# Side chains at the interface of a minibinder and a BTB domain-containing protein

The target is a BTB domain-containing protein from Spiruromorpha, and the sequence used may be just one domain of it. The site is a largely hydrophobic helical surface that runs into a short loop at the end of the chain. The binder is a helical miniprotein of 94 residues. All structures and outcomes here are model predictions, untested by experiment.

Target sequence: MLEGIFKEKCSLPTDQMLVVDTEDRIIFPHITDEDMKCLLTYLYTGQVVLPEFDGFARVGRVLSLLVDREQLKDIFKEWQKMIVSNLLKVEKENDSDKIVDACLKALLSVFSAPYGALPCAKRMSVSMLADQVHPFLVAFLFATEF

Starting binder: PSPPELFLEPIENGVINPEEDLGEPVGKAIETAYRVSARMLEIAKEVKASGLSDEEKEERMFQLMLKLFEENGIELSEEEKEKLREKVRKSVRR

In silico complex, binder last:
């Protein structure tokens, strides 16, 4: 289920998948230093660390190959708690630019994850962003490089 | 890249359908943002290629972008207009 959802909803190239060659080496293409930090921290200590919003699919895909289904479910539950906690923190600051930025980052993480894995993060991000449509539009348009 | 820029590829590839996946207010806003942003790039290219002076390019580009925003229901505050003027000035004089 999780693997199939990653293929359907993830834009990562499939030719970049984990490969074990004849020399017993595991290759993790496109993994950044921050992604590896999250992976190694979990594997060596059990501590769940939230990946960067643009590395969520990469870390999730690697973990799906290295841990069992129940461990992966627990990791996604912890990731959702961290995302929701950050959204709550940002909401208290009442700064439209920060709220828009946090909501978009959370949504990118949600869409990088398997379908239905982060439902609370999705609902909260959408709800908060819906209250910030004008600041979102302005921020997006002013980010345009012309 | 900023979070808005990162949404472009998933939308173009059909991974995200803004209105279906995010609901009408948010999905509609994202679709509007991409459409208007694309038109801004066209306006800037056309104005920069004109034979106008820098000052004339700045004013024409600013007015065309304000008109574009108004046509799409985006009404800028005076502070936001000042920010747009500065971005336009930098674009023309770069």
């Amino acid at each position: 289920m999780l693997e199939g959802i990653f293929k359907e909803k993830c834009s990562l190239p499939t030719d970049q998948m984990l490969v074990v060659d004849t020399e017993d080496r595991i290759i993790f293409p496109h993994i950044t230093d921050e992604d590896m930090k999250c992976l190694l921290t979990y594997l060596y200590t059990g501590q769940v660390v939230l990946p960067e919003f643009d590395g969520f699919a990469r870390v999730g895909r690697v973990l799906s190959l290295l841990v069992d289904r129940e461990q992966l479910k627990d990791i996604f539950k912890e990731w959702q708690k961290m995302i929701v906690s950050n959204l709550l923190k940002v909401e208290k600051e009442n700064d439209s630019d920060k709220i828009v930025d946090a909501c978009l980052k959370a949504l990118l993480s949600v869409f990088s994850a398997p379908y239905g894995a982060l439902p609370c993060a999705k609902r909260m991000s959408v709800s908060m962003l819906a209250d910030q449509v004008h600041p979102f539009l302005v921020a997006f348009l002013f980010a345009t490089e012309f | 890249p900023s979070p808005p820029e990162l949404f472009l590829e998933p939308i173009e590839n059909g991974v995200i359908n803004p209105e279906e996946d995010l609901g009408e207010p948010v999905g509609k806003a994202i679709e509007t943002a991409y459409r208007v942003s694309a038109r801004m790039l066209e306006i800037a290219k056309e104005v920069k290629a004109s034979g106008l002076s820098d000052e004339e390019k700045e004013e024409r580009m600013f007015q065309l972008m304000l008109k574009l925003f108004e046509e799409n229901g985006i009404e800028l505050s005076e502070e936001e207009k000042e920010k747009l003027r500065e971005k336009v000035r930098k674009s023309v004089r770069r």

Every mutant is built on the best design so far and compared with it. Mutations always refer to the binder.

## Around the target's terminal loop

S37N, in helix 3, leaves predicted binding unchanged. Serine packs against target T144 and hydrogen-bonds to it, while asparagine keeps only the bond. Either small polar side chain seems adequate.

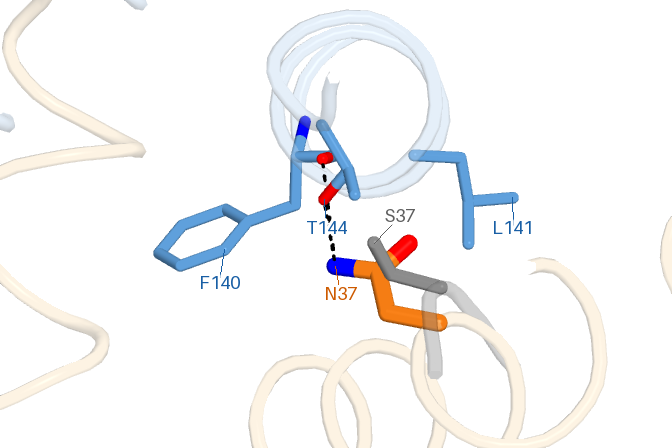
S37N beside target F140, L141 and T144, with the old side chain gray, the new one orange and the target's residues blue. Only one of the repeated predictions is pictured each time, with dashes for its possible hydrogen bonds; the text follows the consensus of the predictions, so the two can differ.

K83W, in helix 5, scores level with the starting design. Both the lysine chain and the indole ring rest on target F142, and the larger surface brings no evident benefit.

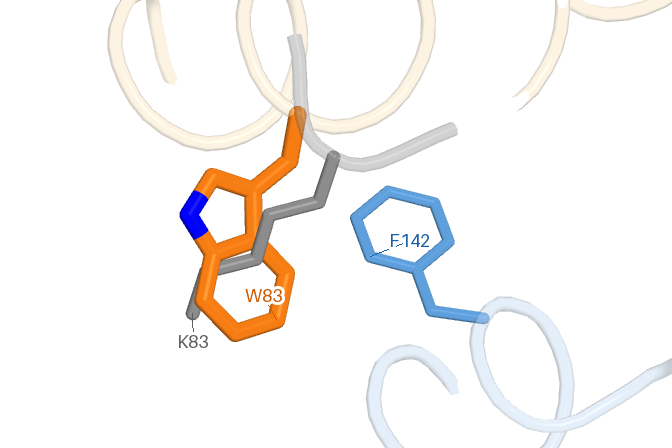
K83W next to target F142.

K87W, one turn further along, is a far poorer predicted binder. Lysine packs against target F142 and F146 and hydrogen-bonds to the F142 backbone. With tryptophan, the model cannot place the binder reliably, perhaps because a broad, rigid ring does not fit where a flexible chain does.

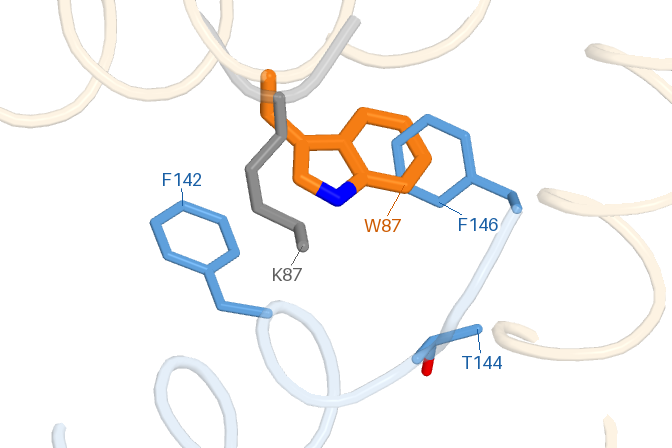
K87W laid onto the earlier design's pose, with target F142, T144 and F146.

R94N, at the binder's tip, makes no difference to predicted binding. Arginine hydrogen-bonds to the backbone of target F146, whereas the shorter asparagine makes no lasting contact. This peripheral bond appears dispensable.

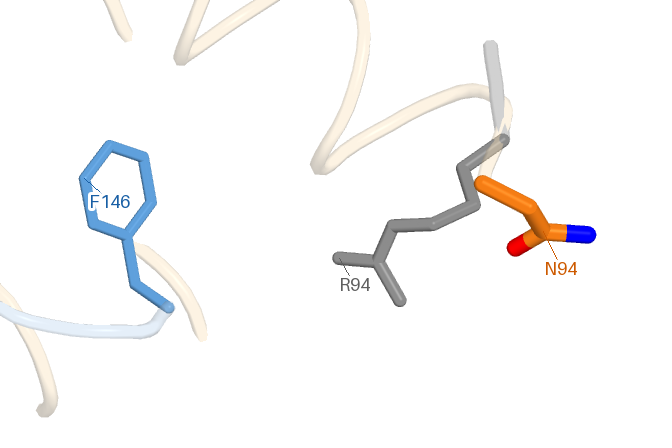
R94N near target F146.

## Along helices 1 and 3 and the rim

F7M, in helix 1, scores about the same as the start. Phenylalanine lies across target L104, L107 and L108, and methionine retains only L108. The patch seems to tolerate a slimmer hydrophobic residue.

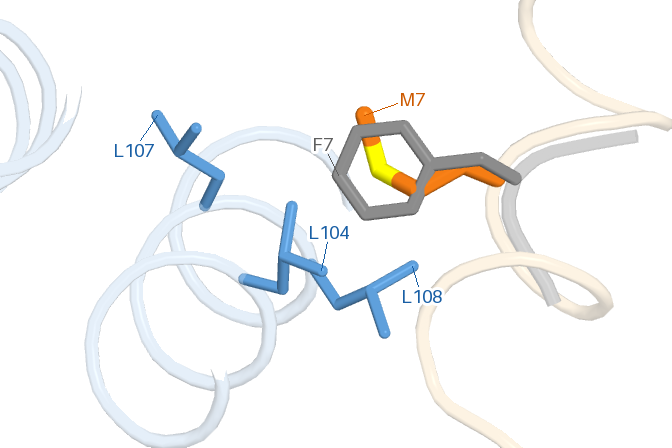
F7M with target L104, L107 and L108.

With L41F, in helix 3, predicted binding is again unchanged. The ring keeps leucine's packing on target T144 and F146 and also reaches E145, a charged residue that probably offers it little.

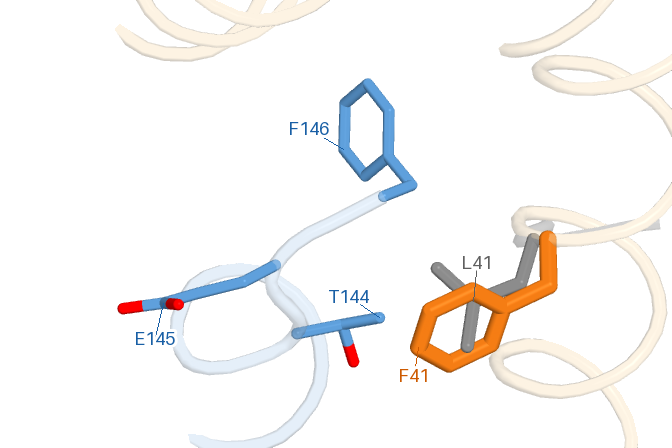
L41F against target T144, E145 and F146.

E75Y, in the loop before helix 5, scores neither above nor below the start. Both side chains only graze target H134, which may be why replacing a charge with a ring matters so little.

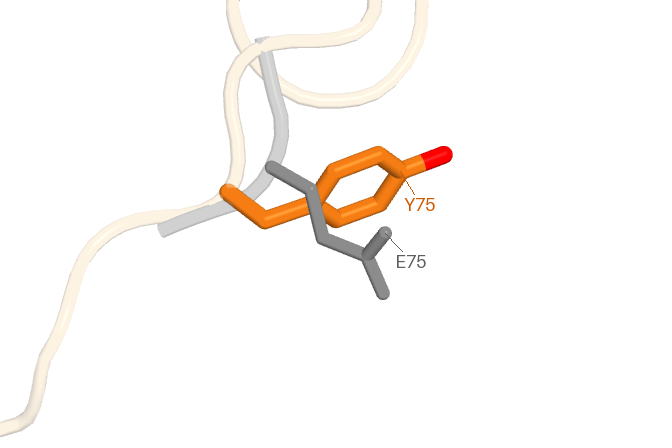
E75Y, with no target residue close enough to draw.

P3T/V88I is a better predicted binder and becomes the best design so far. In helix 1, proline packs on target F53, L104 and K105. Threonine keeps L104 and hydrogen-bonds to target D101, a suitable partner for its hydroxyl. In helix 5, isoleucine packs on target F146 as valine does, with one more carbon. Binder P4 and E5 also gain packing on target A139 and A143, respectively. Either mutation, or both, could be responsible.

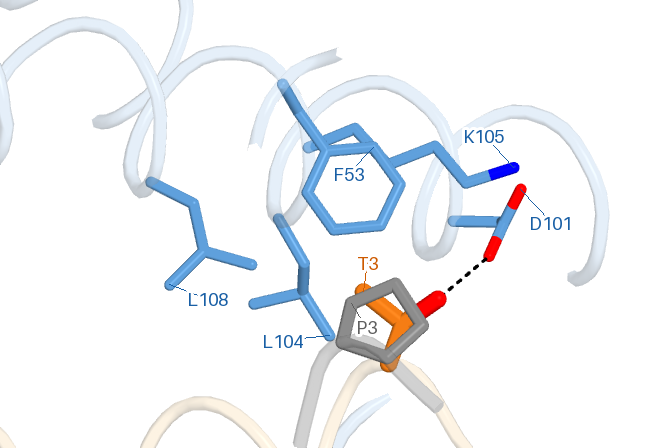
P3T among target F53, D101, L104, K105 and L108.

P10G, in helix 1, leaves predicted binding where it was. Neither proline nor glycine engages the target steadily, and the small contact shifts elsewhere have no apparent net effect.

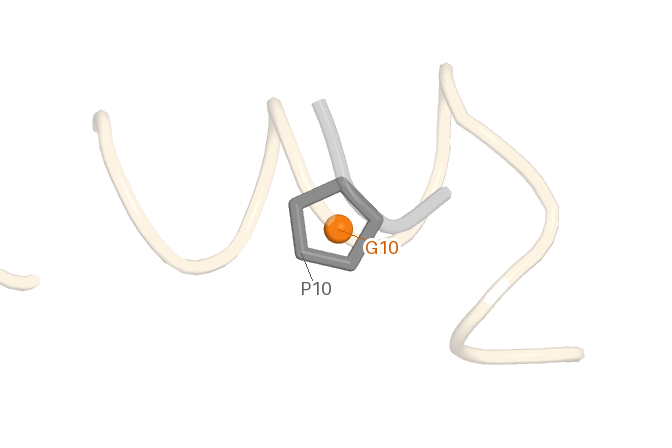
P10G, with no target residue within drawing distance.

V26I, in helix 3, improves predicted binding and is carried forward with P3T/V88I. Valine packs on target L129 and A130, and isoleucine extends to F136 as well. The extra carbon plausibly fills this hydrophobic patch more completely.

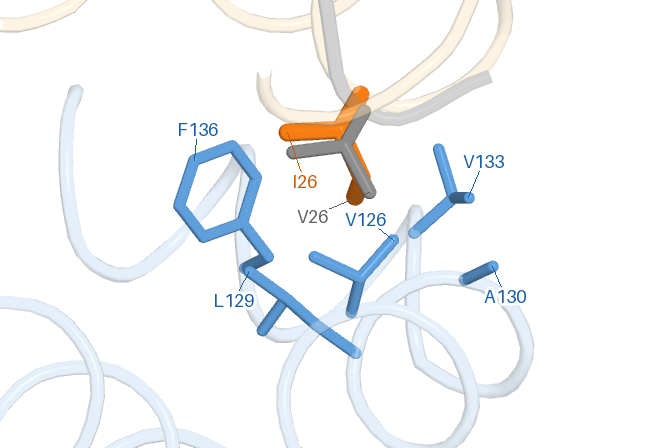
V26I with target V126, L129, A130, V133 and F136.

E80R, in helix 5, scores level with the best design so far. Packing on target V138 and F142 persists, while a hydrogen bond to target H134 gives way to a salt bridge with target D97. Binder K83 loses its own bridge to D97, so the gain may amount to an exchange.

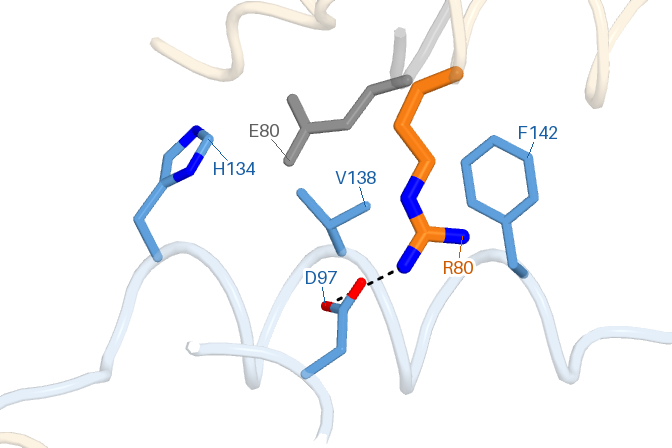
E80R with target D97, H134, V138 and F142.

## Helix 2 and the surroundings of target F146

D21A/L76D reduces predicted binding. In helix 2, aspartate packs on target F111 and forms a salt bridge with target K122, and alanine loses both interactions. At loop position 76, a leucine skimming target V138 and F142 becomes a charged residue skimming V138 alone. Both the lost ion pair and the charge near a nonpolar surface could contribute.

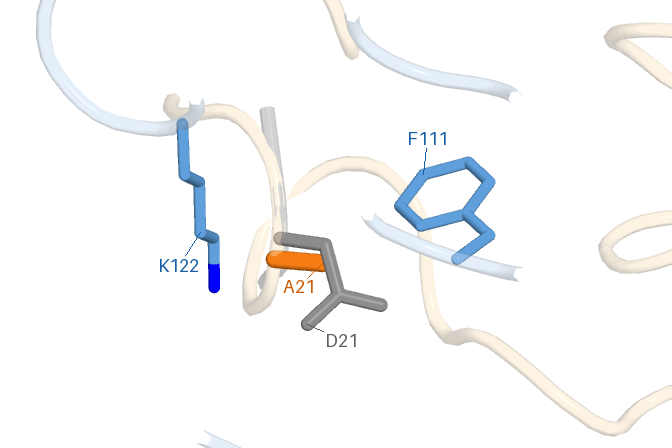
D21A beside target F111 and K122.

For A44Y/R94Y, predicted binding holds steady. Tyrosine at 44, in helix 3, packs on target F146 as alanine does, but binder M40 and M61 lose contact with that residue, suggesting that the ring merely displaces existing packing. Tyrosine at 94 gives up arginine's bond to the F146 backbone.

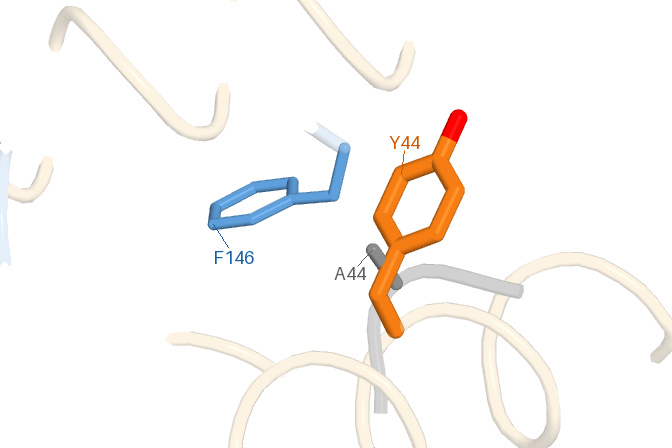
A44Y against target F146.

L22A, in helix 2, is much less likely to bind, by the model. Leucine packs on target L107 and F111, while alanine holds no steady contact. The binder shifts position, and its T3 loses hold of target D101 and L104. The leucine appears to anchor this end of the interface.

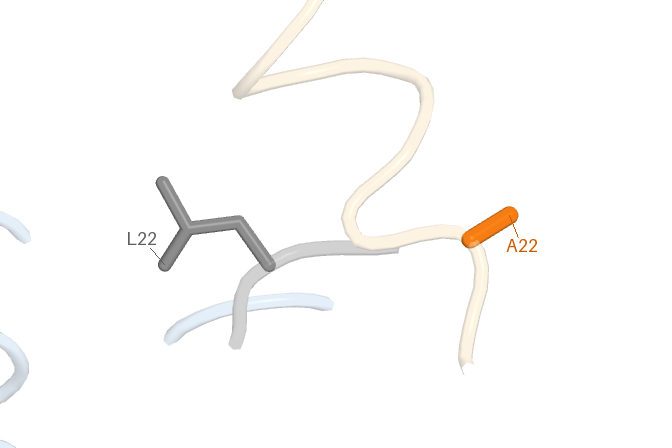
L22A with the earlier binder laid onto the mutant's pose and no target residue near enough to draw.

E5R/K87M scores about the same as the best design so far. In helix 1, arginine replaces an acid close to target E145 and forms a salt bridge with it. Methionine at 87 keeps the packing on target F142 and F146 but loses lysine's hydrogen bonds to the target backbone. The effects may cancel, or both be small. Taken with K87W, this suggests that a slender shape matters more than charge at 87.

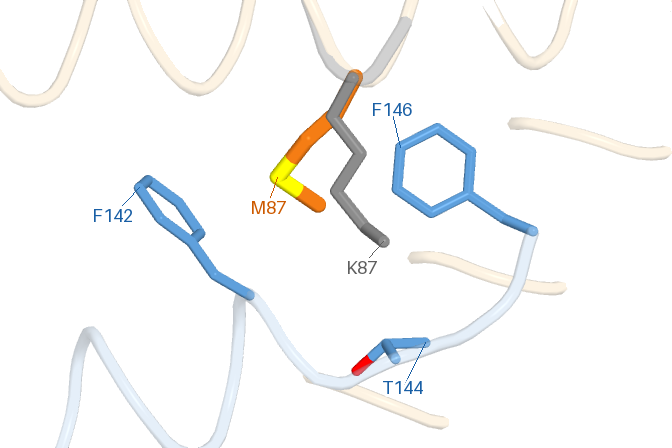
K87M with target F142, T144 and F146.

D21G/A44K is a poorer predicted binder. Glycine loses aspartate's packing on target F111 and its bridge to target K122, and may loosen helix 2. Lysine at 44 still packs on target F146 but brings a charge near that ring. Both mutants lacking D21 score lower, which points to the aspartate, although each carries a second mutation.

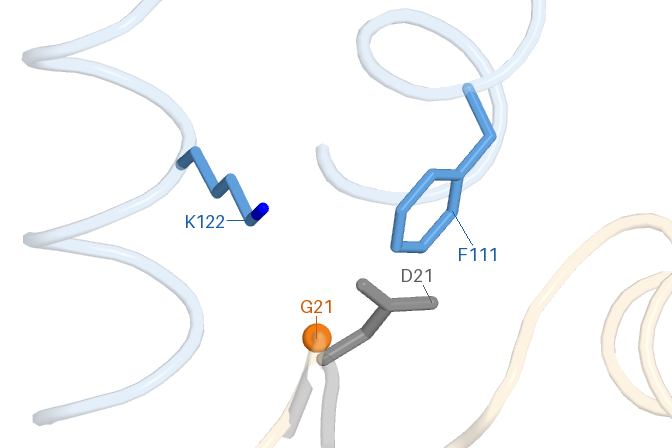
D21G near target F111 and K122.

## Target F140 and its neighbors

A33F, in helix 3, scores above the best design so far and takes its place. Alanine touches only target F140, whereas phenylalanine covers L141 too. The ring probably fills spare room on this hydrophobic face, outweighing the lost hydrogen bond between binder S37 and target T144.

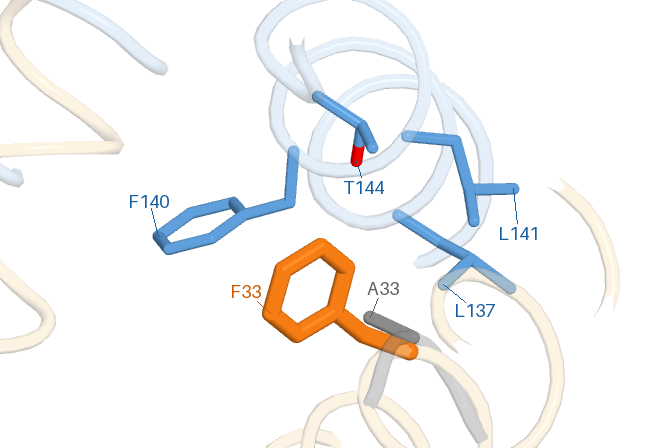
A33F among target L137, F140, L141 and T144.

P4V, in helix 1, does not alter predicted binding. Valine, similar to proline in size and also nonpolar, packs on the same target residues, A139, F140 and A143.

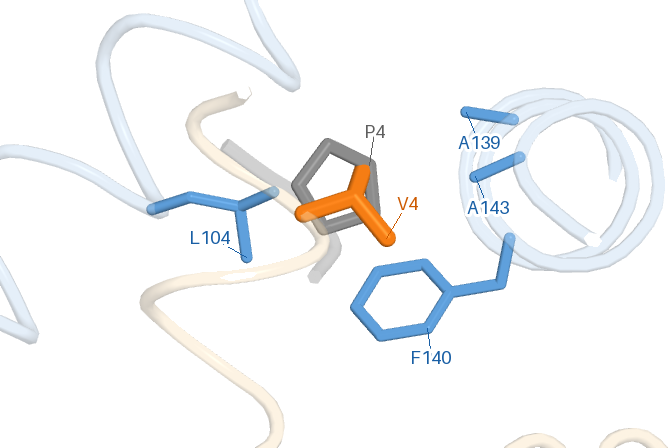
P4V with target L104, A139, F140 and A143.

E5D/K48G leaves predicted binding much the same. The shorter acid no longer sits close to the like charge of target E145 and only brushes target A143. Glycine, in helix 3, loses lysine's hydrogen bond to the backbone of target F146, but binder R94 forms one, possibly compensating.

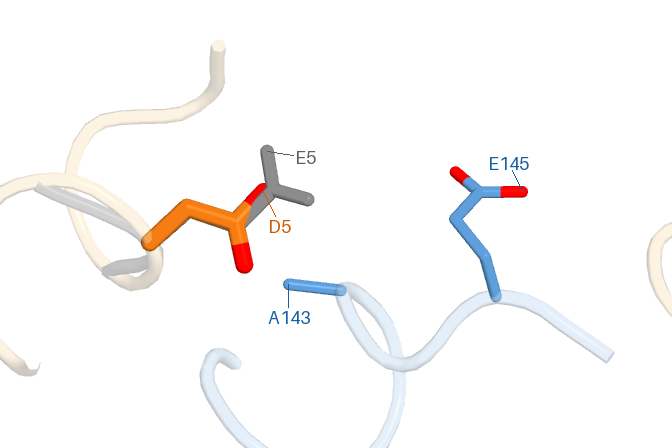
E5D near target A143 and E145.

## The interface as a whole

The best design overall carries P3T/V26I/A33F/V88I. It is a far better predicted binder than the start, and the model is confident of its interface.

Final binder: PSTPELFLEPIENGVINPEEDLGEPIGKAIETFYRVSARMLEIAKEVKASGLSDEEKEERMFQLMLKLFEENGIELSEEEKEKLREKIRKSVRR

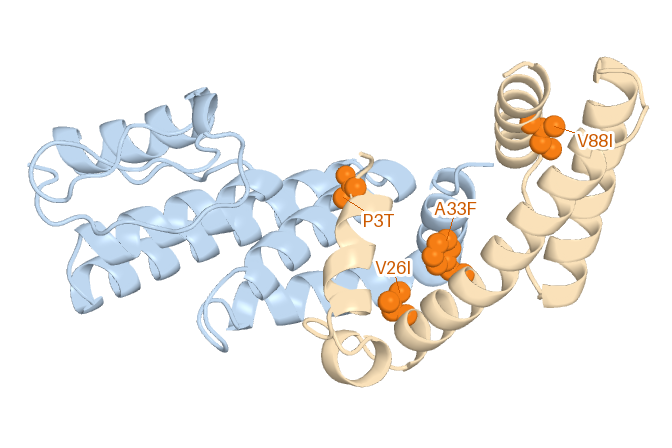
The final complex, with the target pale blue, the binder pale orange and the side chains that differ from the start as orange spheres.

The predictions favor fuller hydrophobic packing from helix 3: isoleucine at binder position 26 against target L129, V133 and F136, and phenylalanine at 33 against target F140 and L141. In helix 2 they favor leucine at 22 on target L107, and probably aspartate at 21 opposite target K122. Threonine at 3, bonded to target D101, and isoleucine at 88, on target F146, are supported only as a pair. Position 87 seems to need a long, flexible side chain between target F142 and F146.

The changes to avoid, by these predictions, are shrinking binder L22 to alanine, placing tryptophan at 87 and, less certainly, removing D21. Larger rings at 41, 44, 75 and 83 and rearranged charges at the rim bring no predicted gain, so added bulk looks most useful where a small side chain leaves hydrophobic target surface uncovered.